# Designing a nanobody against a DUF2922 domain

How can a binder grip a surface that offers polar backbone, hydrophobic side chains and charged groups side by side? That is the problem at this site on a DUF2922 domain-containing protein from Eubacteriales. Polar groups that give up water need new partners, while hydrophobic ones need a close fit.

Target sequence: MAEITKKNLVLTFGTGAGKEVKITIAKPKEGLTSGEISSAMTTIIAANALGEDSLVATKVSAKYVVQQTEAITLA

Starting nanobody (VHH): QVQLQESGGGLVQAGGSLRLSCAAAGRTSSIRTAGWFRQAPGKEREFVGTMRFRNGKIYYADSVKGRFIISRDNAKNTVYLQMNSLKPEDTAVYYCAAFAPLGSETSYALYWGQGTQVTVSS

This is the structural model for those sequences.
Amino acid sequence: MAEITKKNLVLTFGTGAGKEVKITIAKPKEGLTSGEISSAMTTIIAANALGEDSLVATKVSAKYVVQQTEAITLA
Amino acid sequence: QVQLQESGGGLVQAGGSLRLSCAAAGRTSSIRTAGWFRQAPGKEREFVGTMRFRNGKIYYADSVKGRFIISRDNAKNTVYLQMNSLKPEDTAVYYCAAFAPLGSETSYALYWGQGTQVTVSS
């Protein structure tokens, strides 16, 4: 039986200079819709919180990154 | 590995003032940006204001510009939100947020506090 040991939500943004910036959110809330995630990304862009020389300005992608462990029964 | 705890919420009359605090613990020296977001019932979380720690630059949402002031006390690892001229539409749960690098300049962790309720009565 596979057991999830880690689940992260990874949001990728683009800057005006063509760089990508990622945010990793641990233990994301269950049941998030794509619309809710898209809206959260818009809010983060508006916050002007990310980017060194050029602030994040676009949404590139969103994904879950999940780690699982499956025990193998030995004879 | 950053823990955030908000305080200072409460009930206040329209036109009044309230000061929120966000105390940071853990690996606080890694934080590059901290600030405030809010969420009213039935609405999505929205940006209020952020401070970039490297240069002290502060950004505000248009709806709070001129009324809210973000400040920082480095000795106490605390960020404040002074809320003046409060309106009923400012009623929300206010969340502190911190953005800290994950070993590179293009990868960040986002940390949230548990939230503090602000209620503005007319």

Every structure and binding change here is computed rather than measured. Numbering is sequential along each chain, without an antibody scheme, and edits are always in the binder.

The target presents a strand (K19 to I25), a helix bearing S39, T43, A46 and A47, and a loop (N48 to L55). The binder's CDR3 pairs with the strand, its framework meets the helix, and its CDR1 and CDR2 reach the loop. The starting design is our first lead.

## Y108T

Predicted affinity decreases with Y108T, so the current lead stays. In CDR3, Y108 hydrogen-bonds through its backbone to target K22 and T24, while its ring lies against V21 and L50. Threonine keeps the backbone pairing and touches target I23 and L50, but loses V21. The smaller side chain probably covers this hydrophobic patch less well.

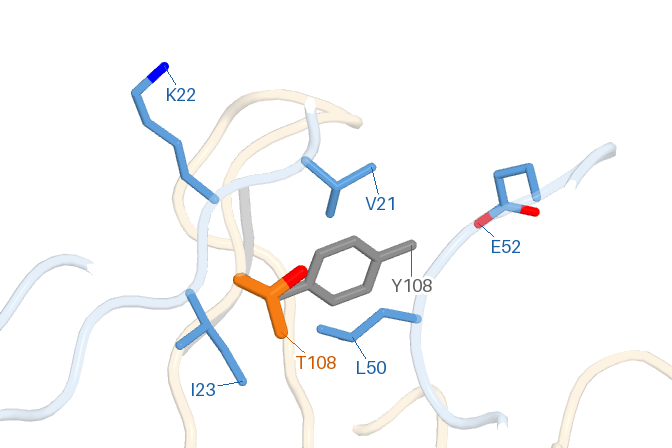
Y108T near target V21, K22, I23, L50 and E52, with the old side chain gray, the new one orange and target residues blue. Dashes in these pictures mark polar contacts in a single prediction; the text follows the consensus of the predictions, so the two can differ.

## G56N and S107Q

Combining G56N with S107Q leaves predicted binding about the same, and neither edit is kept. Position 56 in CDR2 has no lasting hold on the target as glycine or asparagine. At 107 in CDR3, serine and glutamine both just graze target K22. Binder L110 loses its contact with target I23 and its backbone bond to T24, at no evident cost.

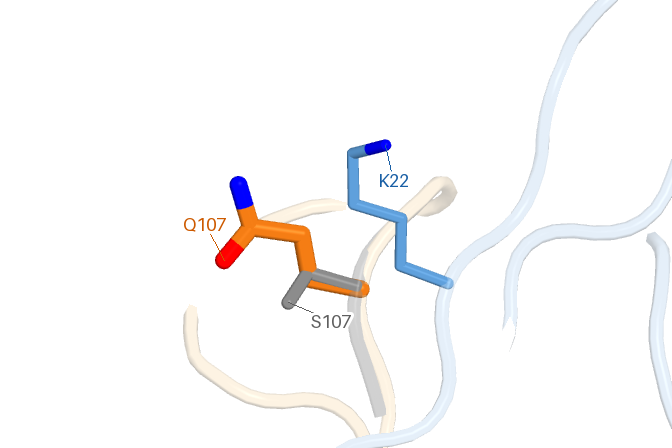
S107Q beside target K22.

## Y108S and L110Y

The mutant carrying Y108S and L110Y underperforms badly in silico and is dropped. In the current lead, these CDR3 residues pair with the target strand, Y108 covering target V21 and L50, and L110 covering I23 and I25. The mutant cannot be placed reliably, so its contacts are unknown. Serine may leave a gap and tyrosine may crowd the strand, but their effects cannot be separated.

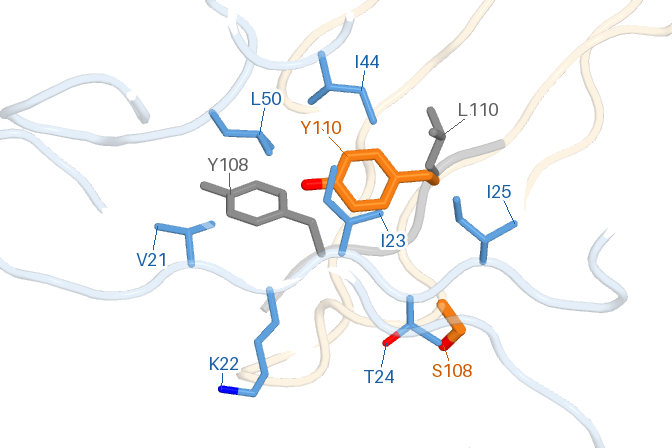
L110Y and Y108S, laid onto the earlier design's pose, with target V21, K22, I23, T24, I25, I44 and L50.

## Y59F and Y108N

With Y59F and Y108N, predicted binding is much weaker, and the current lead stands. Y59 in CDR2 rests against target N48, and phenylalanine removes only its hydroxyl. Asparagine at 108 replaces the ring over target V21 and L50 with a small polar amide. That looks the more disruptive edit, although neither is isolated here and no trustworthy binding arrangement emerges.

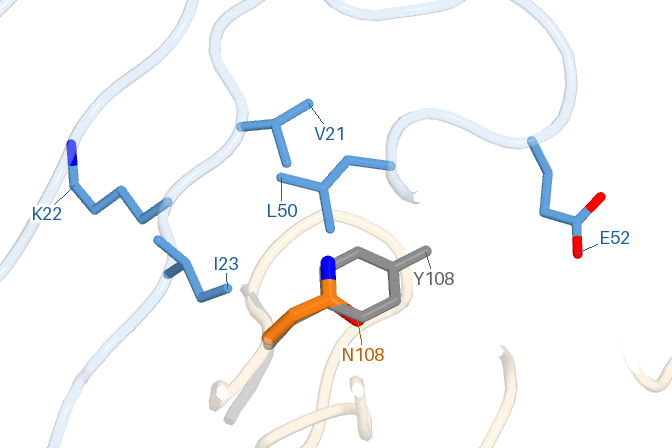
Y108N with target V21, K22, I23, L50 and E52.

## T50W and Y59M

Together, T50W and Y59M decrease predicted affinity and are set aside. Both sit in CDR2. T50 hydrogen-bonds to the backbone of target A47, whereas tryptophan only presses against A47 and A49. Methionine at 59 keeps the contact with target N48 and adds A47. Meanwhile, binder F47 loses target A46 and binder F99 loses target A49. The new contacts may fail to repay a lost hydrogen bond and disturbed neighbors.

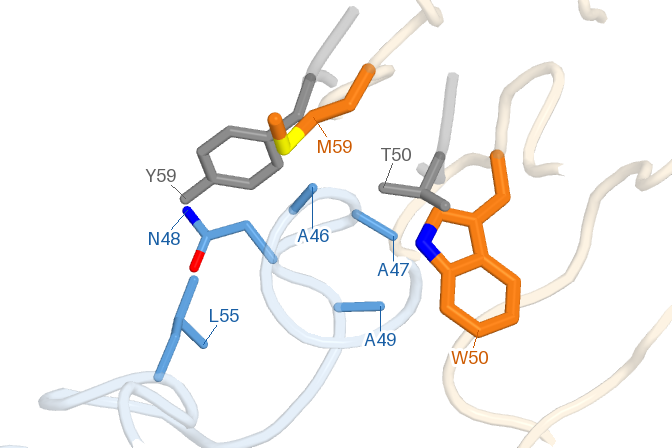
Y59M and T50W with target A46, A47, N48, A49 and L55.

## E105S

Predicted affinity is essentially unchanged by E105S, which is not adopted. E105 in CDR3 brushes target K19 and E52. Serine settles against E52, while framework E44 loses its hydrogen bond to target S39. Removing an acid near another acid might be expected to help, but no net benefit appears.

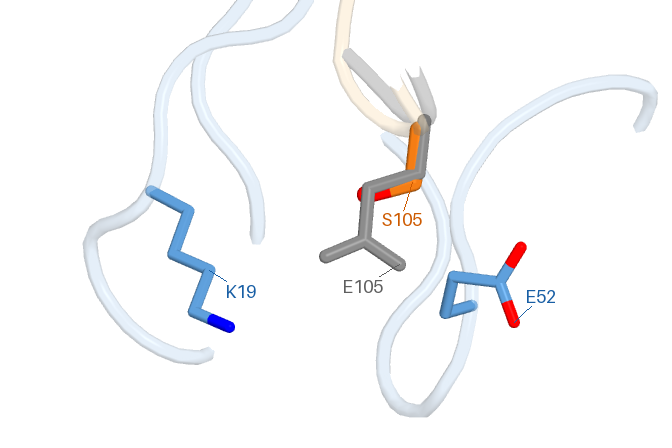
E105S near target K19 and E52.

## T106W

The T106W mutant outperforms the current lead in silico and replaces it. T106 in CDR3 forms a backbone hydrogen bond with target K22. Tryptophan preserves that bond and also lies against target K19. Lysine has a long hydrocarbon stem beneath its charge, so covering it with an indole ring plausibly explains the gain.

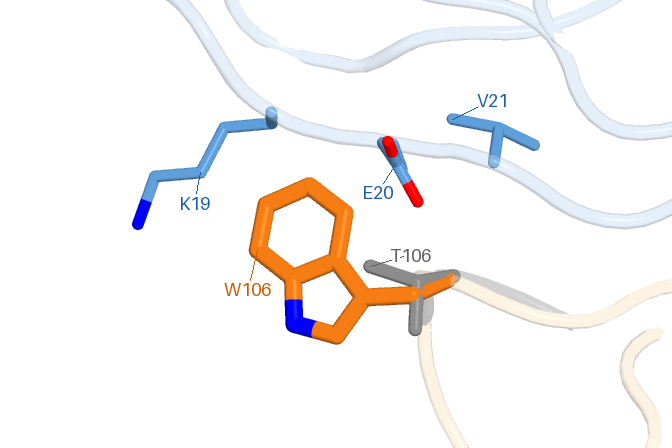
T106W with target K19, E20 and V21.

## E105Q and Y108W

Predicted binding is stronger with E105Q and Y108W, and both join T106W in the current lead. Before these edits, E105 sits close to the like charge of target E52; neutral glutamine rests against that residue instead. W108 retains tyrosine's backbone bonds and its contacts with target V21 and L50, and extends to G51 and E52.

Binder R52 gains a hydrogen bond to the backbone of target E52 and a contact with L55, and binder R54 forms a salt bridge with target D53. Binder R45 loses its backbone bond to target T43, and F99 loses target L50. The broader ring and the relief of repulsion could both contribute, though removing this charge with serine earlier made little difference.

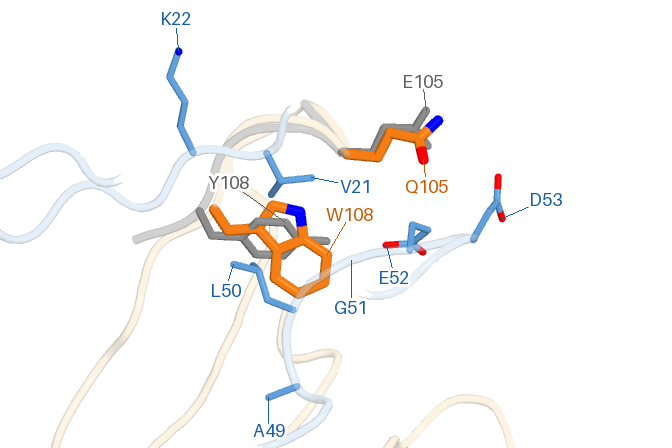
Y108W and E105Q with target V21, K22, A49, L50, G51, E52 and D53.

## T33F and F99A

Introducing T33F and F99A weakens predicted binding, so both are discarded. T33 in CDR1 touches target A49 and hydrogen-bonds to its backbone. Phenylalanine contacts A49 and L50 but cannot make that bond. In CDR3, F99 covers target I23 and A49, whereas alanine merely skims L50. Binder R52, R54 and W108 also lose contacts with target L55, D53 and V21, respectively. The new ring apparently cannot make up for these losses.

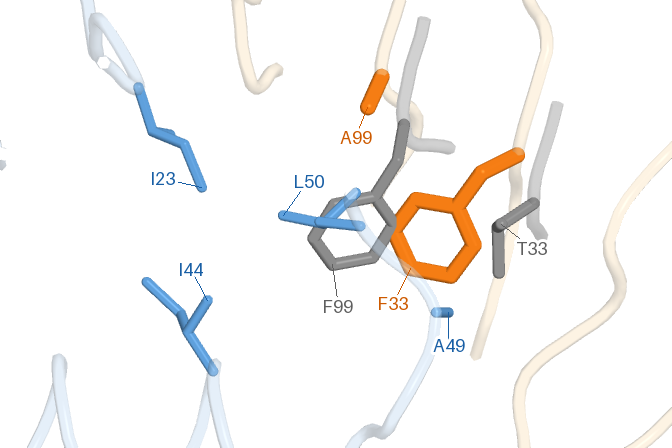
T33F and F99A with target I23, I44, A49 and L50.

## F99I and W106H

Predicted affinity decreases sharply with F99I and W106H, and the current lead is retained. Both edits shrink CDR3 aromatics: F99 lies against target I23 and A49, and W106 against K19. Branched isoleucine and the more polar histidine may cover these surfaces poorly. With the mutant's placement uncertain, we cannot say which matters more.

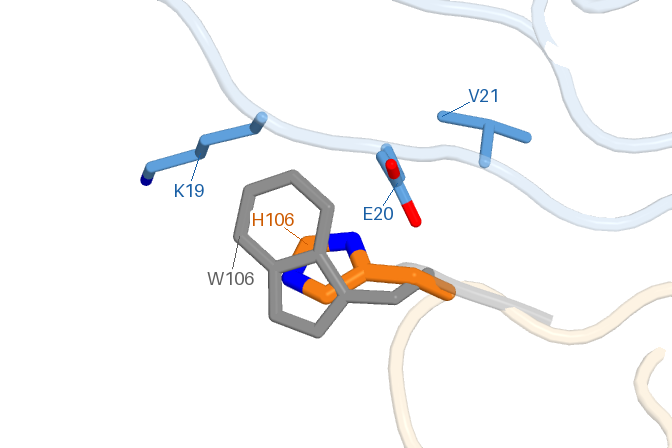
W106H with target K19, E20 and V21.

## T33M

On its own, T33M underperforms in silico and is not carried forward. Like phenylalanine, methionine reaches target A49 and L50 but gives up the hydrogen bond to the A49 backbone. Some contacts appear elsewhere, but binder R32 and R54 lose their salt bridges to target E52 and D53. Both replacements suggest that a small hydroxyl-bearing side chain suits position 33 better than hydrophobic bulk.

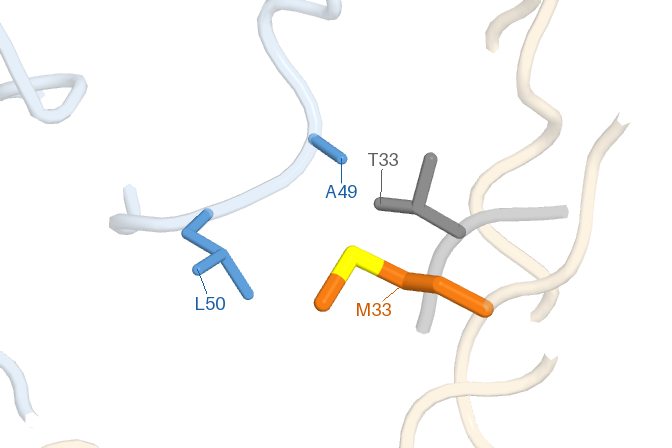
T33M beside target A49 and L50.

## P101A and S107N

Predicted affinity increases with P101A and S107N, making this mutant the current lead. The edited CDR3 residues' own contacts do not explain it: alanine loses proline's faint touch on target E52, and asparagine, like serine, only grazes target K22. However, binder Q105 gains a hydrogen bond to target D53, and W108 now reaches target I23. Perhaps CDR3 settles differently, but neither edit can be credited alone.

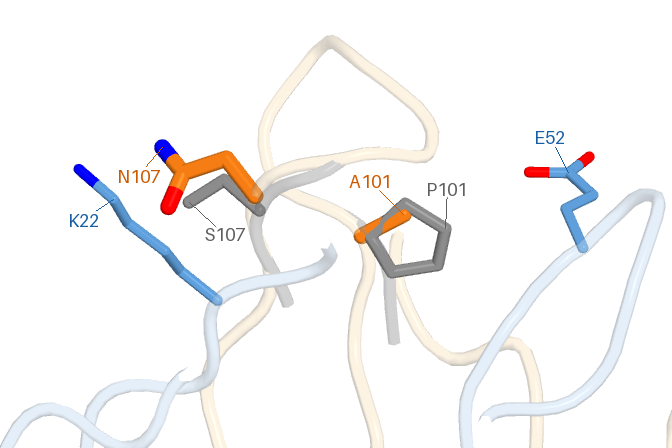
S107N and P101A with target K22 and E52.

## N107H

N107H performs about as well as the current lead in silico, and asparagine stays. Histidine turns a glancing touch on target K22 into a fuller contact. Side chains along a strand alternate direction, so 107 probably points away from the patch that W108 covers, where extra contact may be worth little.

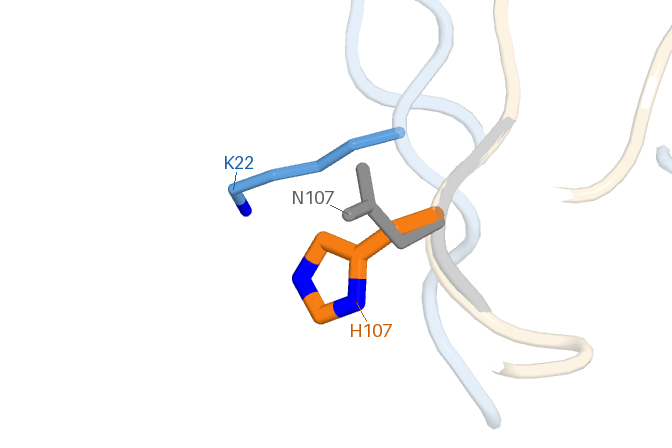
N107H beside target K22.

## W108N

Predicted binding becomes far weaker with W108N, so tryptophan remains. Asparagine keeps the backbone pairing with target K22 and T24, and even adds a hydrogen bond to the K22 backbone. Yet it touches only L50 of the target surface that tryptophan covers, leaving V21, I23, G51 and E52. Binder R52 and Q105 also lose hydrogen bonds to the target loop. Isolated this time, the edit suggests that strand pairing needs the support of a large ring.

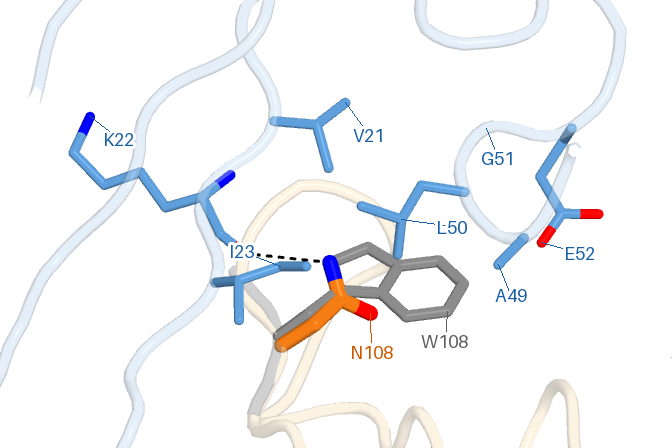
W108N with target V21, K22, I23, A49, L50, G51 and E52.

## R52Y and A109I

The pair R52Y and A109I underperforms in silico and is left behind. R52 in CDR2 hydrogen-bonds to the backbone of target G51 and E52 and lies against L55. Tyrosine keeps G51 and L55 and adds A49, but loses the E52 bond, while binder R54 loses its salt bridge to target D53. In CDR3, isoleucine at 109 skims target I23 and T24 just as alanine does. Arginine probably suits this acidic loop better, though that edit is not isolated.

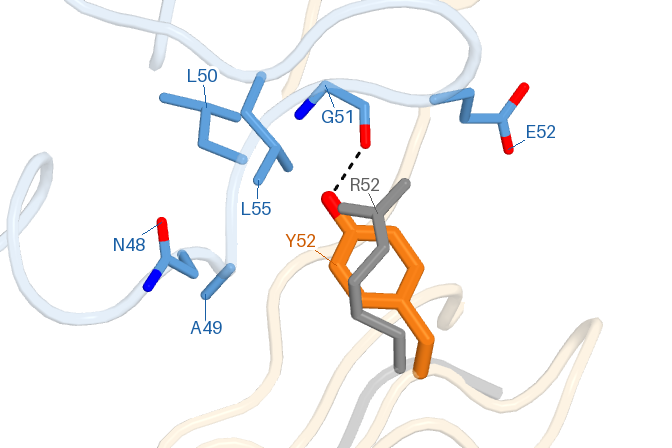
R52Y with target N48, A49, L50, G51, E52 and L55.

## R54G

Predicted binding holds roughly steady with R54G, and the current lead keeps its arginine. R54 in CDR2 hydrogen-bonds to the backbone of target E52 and forms a salt bridge with D53; glycine makes no persistent contact. Such charge pairs may barely repay the cost of shedding water. This also cautions against blaming earlier setbacks on the loss of that bridge.

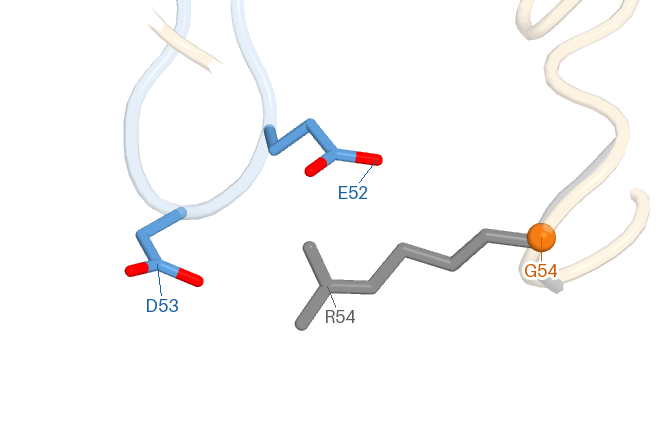
R54G near target E52 and D53.

## What this target wants from a binder

The best design overall carries P101A, E105Q, T106W, S107N and Y108W. Its interface is modelled with confidence, and its predicted binding is far stronger than the start's.

Final nanobody: QVQLQESGGGLVQAGGSLRLSCAAAGRTSSIRTAGWFRQAPGKEREFVGTMRFRNGKIYYADSVKGRFIISRDNAKNTVYLQMNSLKPEDTAVYYCAAFAALGSQWNWALYWGQGTQVTVSS

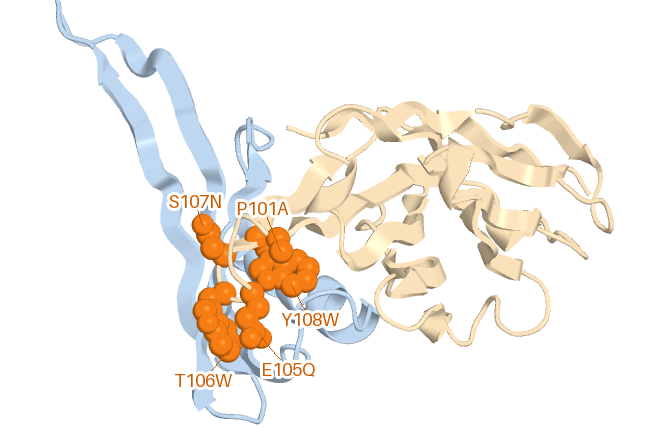
The final complex, with the target pale blue, the binder pale orange and the side chains that differ from the start as orange spheres.

The predictions favor a CDR3 that pairs with target K22 and T24 and covers the neighboring surface with large side chains. Tryptophan at 108 spans target V21, I23 and the loop from L50 to E52, while tryptophan at 106 covers K19 and V21. Binder F99 and L110 complete this hydrophobic contact, although neither is varied alone. Framework F37 and F47 meet the target helix and remain untested.

Against the target backbone from A47 to E52, the predictions favor retaining hydrogen-bond donors: binder T33 and, on evidence from paired edits, T50 and R52. Neutral Q105 fits beside target E52 and D53, with its benefit seen only in combination. Positions 54 and 107 appear tolerant.

The changes to avoid are small polar residues at 108, hydrophobic bulk at 33 and, less certainly, smaller side chains at 99. An extra contact is unlikely to improve predicted binding if it costs a backbone partner or uncovers the hydrophobic patch.